# Side-chain replacements in a nanobody against 2-keto-3-deoxy-L-fuconate dehydrogenase

The starting design was a 122-residue nanobody modelled against a bacterial 2-keto-3-deoxy-L-fuconate dehydrogenase.

Target sequence: MRSKAGLHGLTRAVAVDHGAEGIRCNAVAPGWIDTDLNIDFIESMPDPAGFKRSIGNIHPVGRTGKPEEVASLVAWLASSESSFVTGQVWSVDGGRMAKLSLPQ

Starting binder: QVQLQESGGGLVQAGGSLRLSCAASGRLSSFELVGWFRQAPGKEREFVAAVFWSFQMTYNADSVKGRFTISRDNAKNTVSLQMNSLKPEDTAVYYCAASRLDRLREGYFDYWGQGTQVTVSS

The two are predicted to dock like this:
Amino acid sequence: MRSKAGLHGLTRAVAVDHGAEGIRCNAVAPGWIDTDLNIDFIESMPDPAGFKRSIGNIHPVGRTGKPEEVASLVAWLASSESSFVTGQVWSVDGGRMAKLSLPQ
Amino acid sequence: QVQLQESGGGLVQAGGSLRLSCAASGRLSSFELVGWFRQAPGKEREFVAAVFWSFQMTYNADSVKGRFTISRDNAKNTVSLQMNSLKPEDTAVYYCAASRLDRLREGYFDYWGQGTQVTVSS
């Protein structure tokens, strides 16, 4: 499964098929996250500060995300606090996909 | 599989102009960043210019600043590079490249054209 529809379909299928066994299935879809590789890419471009602002602006919150912001969602999804949460693809992307889904 | 195709390369005298164009088999609006790189013989490929598709913010390498202008045309589904005041140092193969900025791996431009030769004679 190599498309976004495939990821949603796989996540739903596993959750539905194995829910009675107590197995939950969730996926995360991050936006632009400040990993070492992404930082290096930004710094390879002209005007790195301006370039980072431009990447930030593809997100409604106006910035790039931090690794710990993704990690916090993953940890919660893995914990017992989310025991009724399954079958979803969770955006942690500063609103990027919500913006892309609106009419222009 | 999106394919990018460059056009508009050729031979031009120093001081002249060329306009490169990049067309895609799919919608260029599906990318966040579209741009141009170039490679002279025996040298590393270098960044030339790029544009953020949705809000037309552009970035140019210092070596071409003020001489080259990147633009997009959503209706024609193309990105163009207007190259003015050409110098022999601009001689290279020019590549169109595109990114969705959703890949977290080396080589953030994942889609590349085959290149078009630009030769600037002195």

The binder's CDR2 lay along the target helix carrying G50, F51, S54, I55 and I58, while framework residue F47 rested on target M45 and P46. CDR1 reached target F51, I58 and R96, and CDR3 met target W32, L37, N38, F41 and R96. Numbering is sequential along each chain rather than by an antibody scheme, and all replacements are in the binder. Every structure and binding effect here was computed, not measured.

## 1. Y59F/L101Y

Y59 lay against target G50, F51 and S54, hydrogen bonding to S54 and the G50 backbone, while L101 contacted target W32. With both replaced, predicted affinity fell. No reliable pose emerged, but phenylalanine lacks tyrosine's hydroxyl, and the larger Y101 may have fitted poorly.

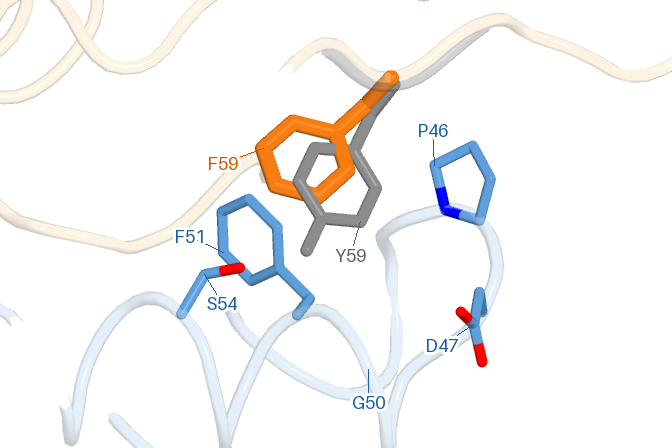
Y59F overlaid on the earlier pose near target G50, F51 and S54, with the old side chain gray, the new one orange and target residues blue. Only one of the repeated predictions is pictured each time, with dashes for its possible hydrogen bonds; the description keeps to bonds found in a majority of the models.

## 2. F55L/R103Q

F55 rested on target S54 and I58, and R103 grazed target N38. The variant was predicted to bind worse. Its placement was uncertain, and the original contacts did not explain the decline.

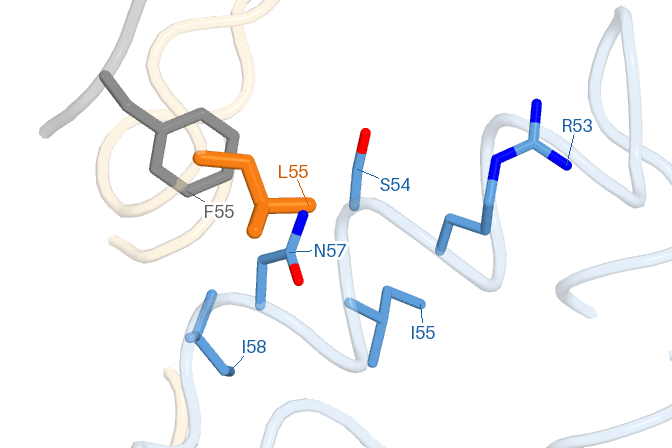
F55L overlaid on the earlier pose near target S54 and I58.

## 3. E32S/R105K

E32 contacted target I58 and formed a salt bridge with target R96, whereas R105 only brushed target L37. Predicted affinity went down. The pose was unresolved, but losing the charge pair seemed a likelier cause than the conservative lysine replacement.

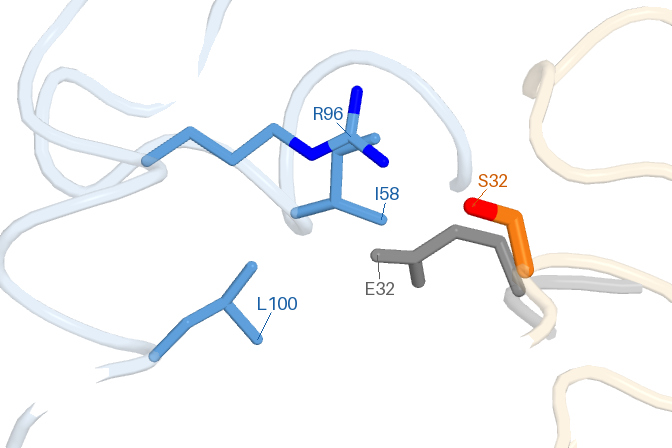
E32S overlaid on the earlier pose near target I58 and R96.

## 4. F55I/M57E

F55 covered target S54 and I58, while M57 made marginal contact with S54. These replacements raised predicted affinity, and the variant became the running best. Binder I55 retained only the S54 contact, and E57 gained a hydrogen bond to that serine. A carboxylate plausibly suited the hydroxyl better than methionine had, although the two effects were not separated.

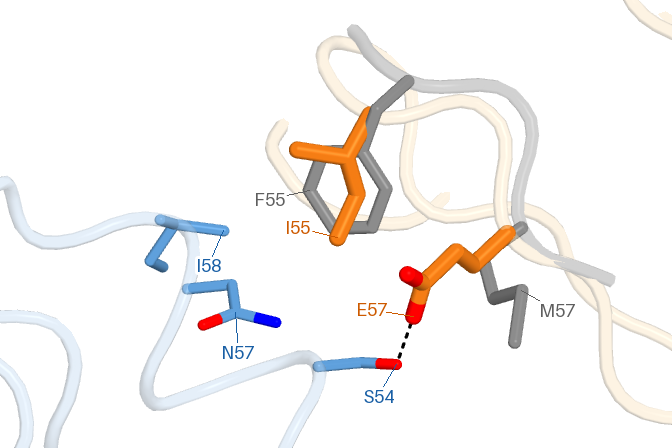
F55I/M57E beside target S54, N57 and I58.

## 5. F52V/I55F

F52 sat against target F51, S54 and I55, and binder I55 touched target S54. The variant was predicted to bind far worse and had no dependable pose. Because phenylalanine at 55 had been compatible with the starting pose, suspicion fell mainly on valine being too small to cover the hydrophobic patch.

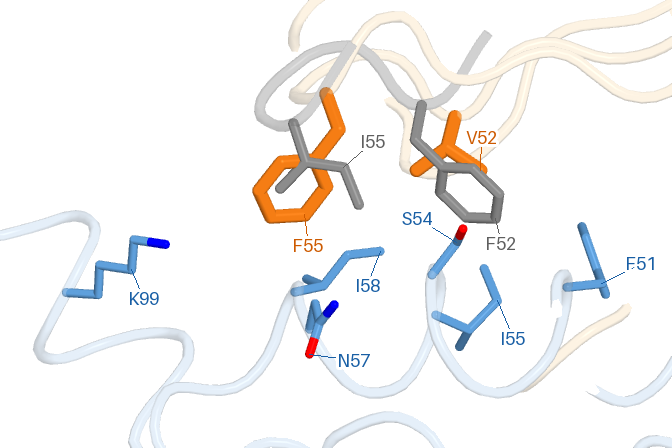
F52V/I55F beside target F51, S54, I55 and I58.

## 6. I55S/L104M

Binder I55 contacted target S54, and L104 skimmed target L37. Predicted affinity went up sharply, making this the running best, with E57 retained. Neither new residue held a steady target contact, but F52 now also reached target I58. The small serine may have left room for that ring, though the contacts did not clearly account for so large a gain.

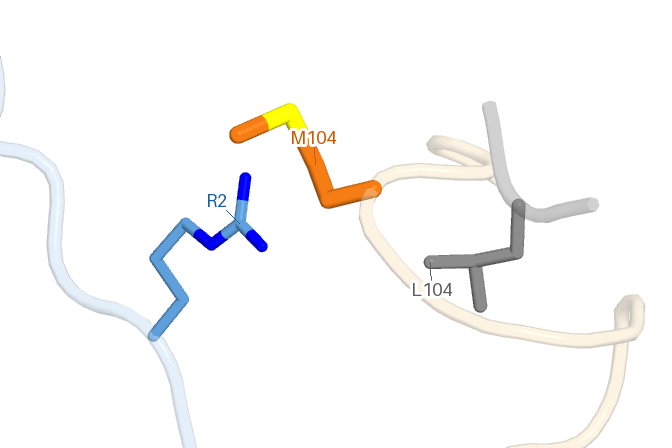
L104M near target R2, with the old binder overlaid on the new pose.

## 7. E32N/E57M

E32 paired with target R96 and touched target I58, while E57 hydrogen bonded to target S54. Replacing both lowered predicted affinity steeply. N32 kept only the I58 contact, and M57 hardly reached S54. The loss of both polar links probably outweighed the packing that Y108 gained on target L37.

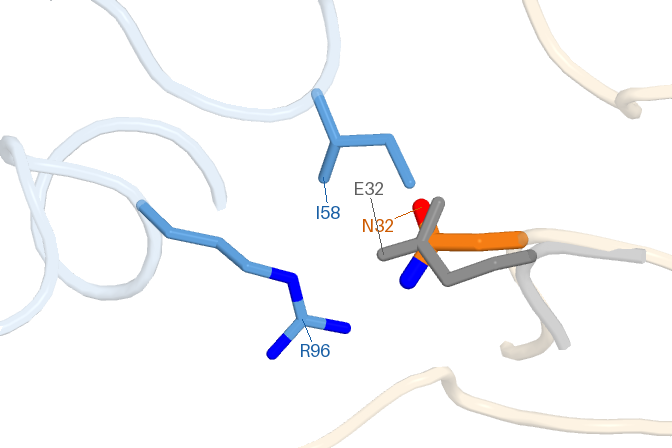
E32N beside target I58 and R96.

## 8. F52Y/Y108G

F52 covered target F51, S54, I55 and I58. Y108 lay against target W32, N38 and F41, hydrogen bonding to N38 and to the L37 and N38 backbone. The variant was predicted to bind much worse and could not be placed reliably. Glycine removed an entire aromatic side chain, which could have masked any effect of the added hydroxyl at 52.

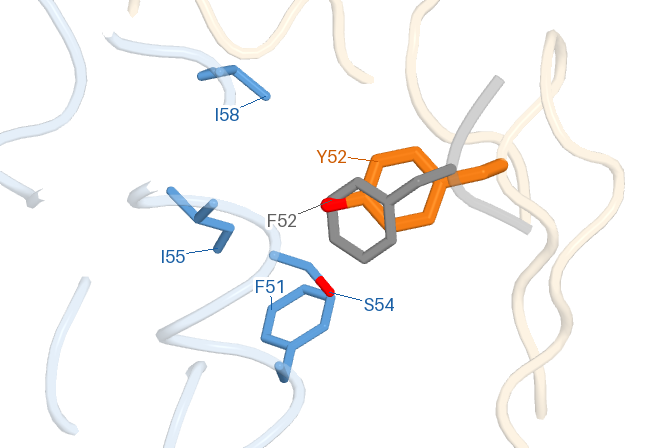
F52Y beside target F51, S54, I55 and I58.

## 9. E57F/Y59N

E57 hydrogen bonded to target S54. Y59 by now spanned target P46, D47, G50, F51 and S54, with its hydrogen bonds intact. Predicted affinity went down. F57 settled against G50 and S54, while N59 touched only P46 and F51. The new ring apparently could not compensate for the hydrogen bonds lost at both positions.

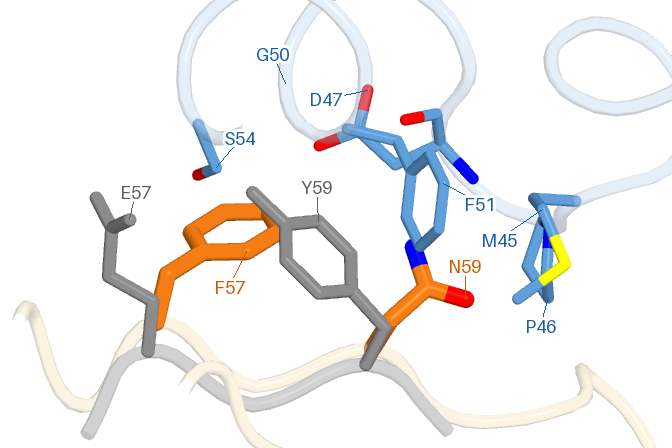
E57F/Y59N beside target P46, G50, F51 and S54.

## 10. F52S/Y108S

F52 contacted the target helix from F51 to I58, and Y108 engaged target W32, L37, N38 and F41. With serine at both positions, predicted affinity fell heavily. No convincing pose remained, probably because such short polar side chains could not cover either hydrophobic surface.

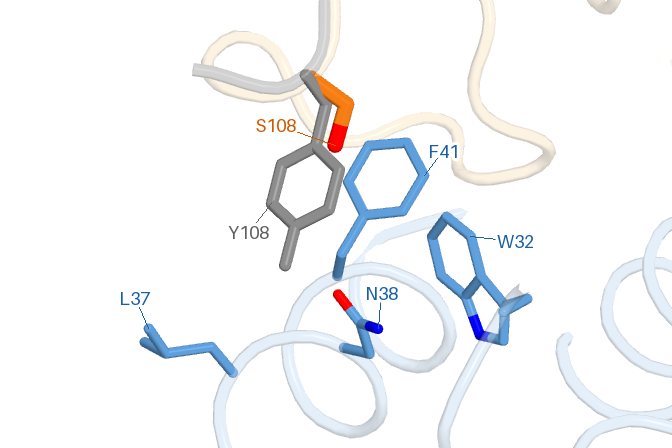
Y108S overlaid on the earlier pose near target W32, L37, N38 and F41.

## 11. R103A/Y111G

Neither R103 nor Y111 had a persistent target contact. The variant was predicted to bind about as well and was not carried forward. A103 grazed target G31, W32 and N38, and G111 made no steady contact. Y108 gained packing on target L37, while F52 lost target I58. Both replaced side chains appeared dispensable at this interface.

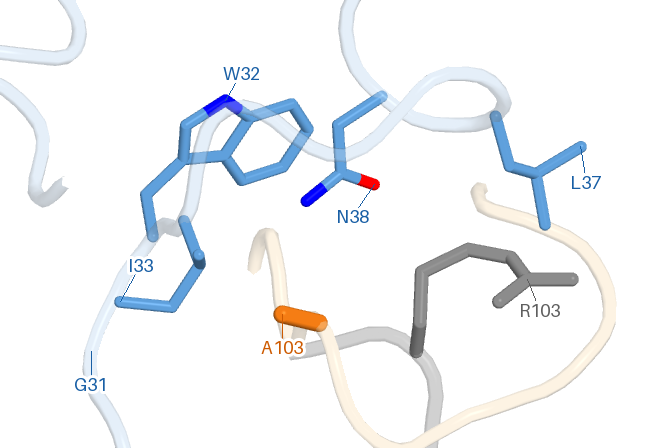
R103A beside target G31, W32 and N38.

## 12. L33K/Y59V

L33 and Y59 both contacted target F51, and Y59 also hydrogen bonded to target G50 and S54. Predicted affinity dropped sharply, and the pose was uncertain. Lysine may have brought a charge against the F51 ring, while valine lacked tyrosine's reach and hydroxyl.

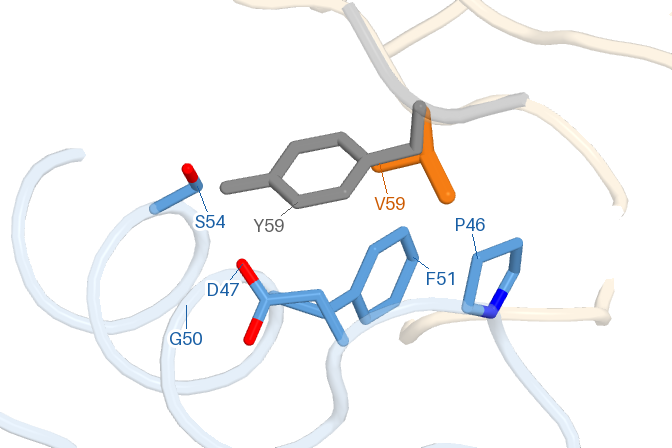
Y59V overlaid on the earlier pose near target G50, F51 and S54.

## 13. Y59H/Y108F

Y59 hydrogen bonded to target G50 and S54, and Y108 to target L37 and N38. These replacements lowered predicted affinity. H59 retained packing on G50 and F51 and the S54 bond, but lost the G50 backbone bond. F108 rested on target L37 and F41 without hydrogen bonding. Although E57 gained packing on S54 and a bond to target N57, aromatic rings without the tyrosine hydroxyls seemed insufficient.

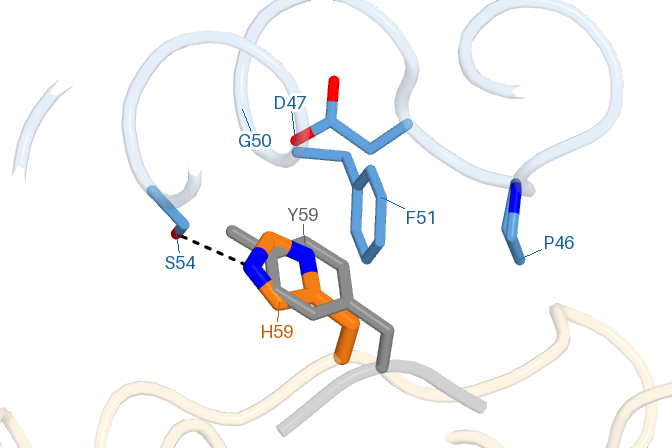
Y59H beside target G50, F51 and S54.

## 14. F52R/L101S

F52 lay on target F51, S54, I55 and I58, and L101 on target W32. The variant was predicted to bind far worse, with no trustworthy pose. Placing charged and polar groups against these largely nonpolar surfaces probably cost favorable packing.

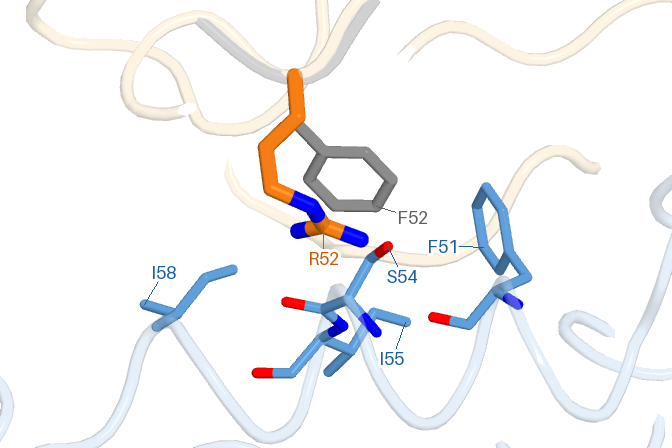
F52R overlaid on the earlier pose near target F51, S54, I55 and I58.

## 15. E32P/L101G

E32 contacted target I58 and R96, and L101 leaned on target W32. Predicted affinity went down steeply, and the binder shifted. P32 kept only I58, while G101 formed a backbone-to-backbone hydrogen bond with W32. D102 gained a salt bridge to target K4 and M104 reached target P30, but Y108 lost packing on target N38 and hydrogen bonds to N38 and the L37 backbone. The new contacts apparently did not offset these losses and the broken R96 salt bridge.

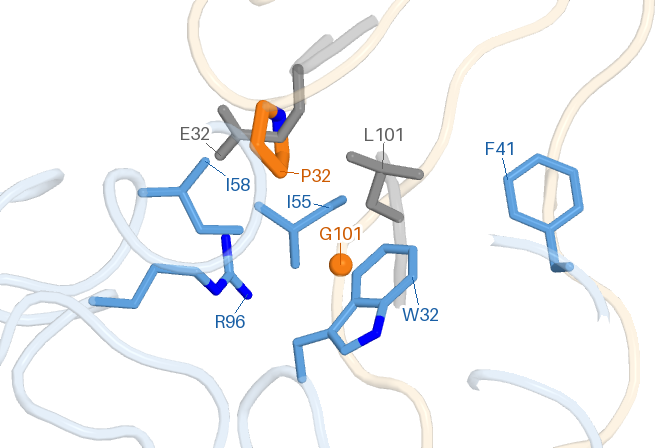
E32P/L101G beside target W32, I58 and R96.

## 16. L33H/Y108W

L33 touched target F51, and Y108 fitted among target W32, L37, N38 and F41. With both replaced, predicted affinity fell substantially. The pose could not be established, but histidine may have been too polar beside F51, or tryptophan too bulky and unable to reproduce tyrosine's hydrogen bonds.

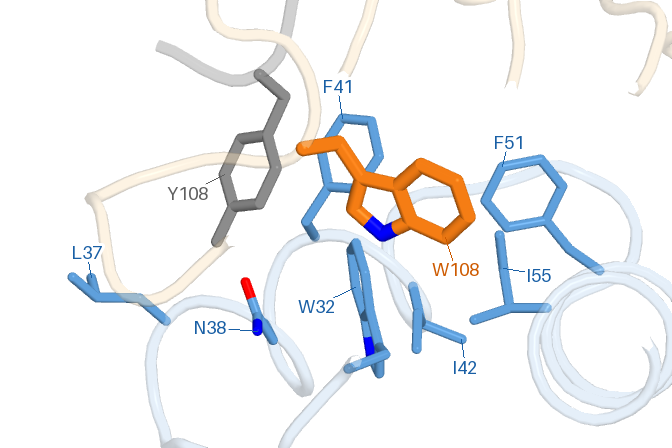
Y108W beside target W32, L37, N38 and F41.

## 17. E32M/R100S

Both original residues engaged target R96, E32 through a salt bridge and R100 through a backbone hydrogen bond. The variant was predicted to bind worse. In a shifted pose, M32 lay against target W32 and I58, and S100 had no lasting target contact. Hydrophobic packing seemingly did not make up for releasing R96.

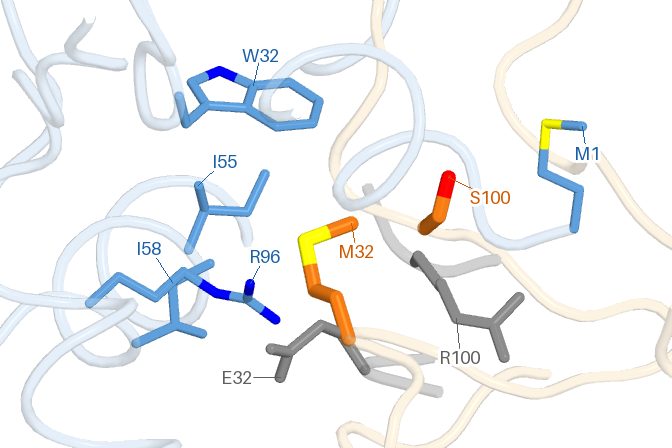
E32M/R100S beside target W32, I58 and R96.

## The best design and what the predictions favor

The best design was variant 6, which differed from the start by F55S/M57E/L104M. It was predicted to bind far better than the starting design, and its interface was modelled with moderate confidence.

Final binder: QVQLQESGGGLVQAGGSLRLSCAASGRLSSFELVGWFRQAPGKEREFVAAVFWSSQETYNADSVKGRFTISRDNAKNTVSLQMNSLKPEDTAVYYCAASRLDRMREGYFDYWGQGTQVTVSS

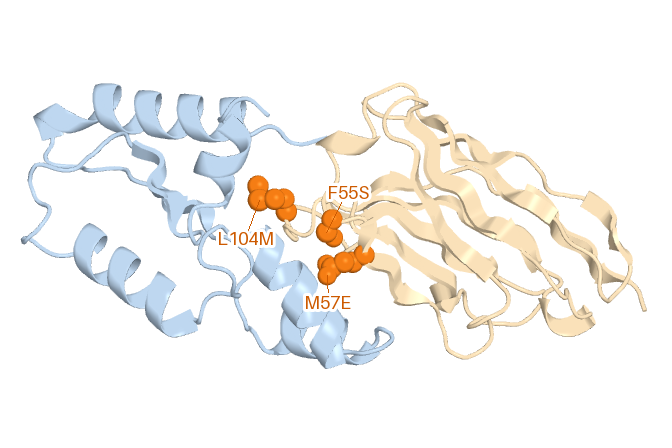
The whole final complex, with the target pale blue, the binder pale orange and side chains that differ from the start as orange spheres.

Because replacements came in pairs, preferences at single positions remain inferences. The predictions favor nonpolar coverage of the target's F51, I55 and I58 patch by binder F52, with L33 also on F51 and L101 on target W32. They favor tyrosine at binder 59 and 108, where packing combines with hydrogen bonds to target G50 and S54 and to target L37 and N38, respectively. Glutamate appears to suit binder 32, opposite target R96, and binder 57, opposite target S54, while a small serine suffices at binder 55. Binder F47 and F109 added packing in the final model but were never varied.

The changes to avoid, on these predictions, are shrinking or charging the hydrophobic contact residues, exchanging the interface tyrosines even for other aromatics, and giving up the salt bridge to target R96.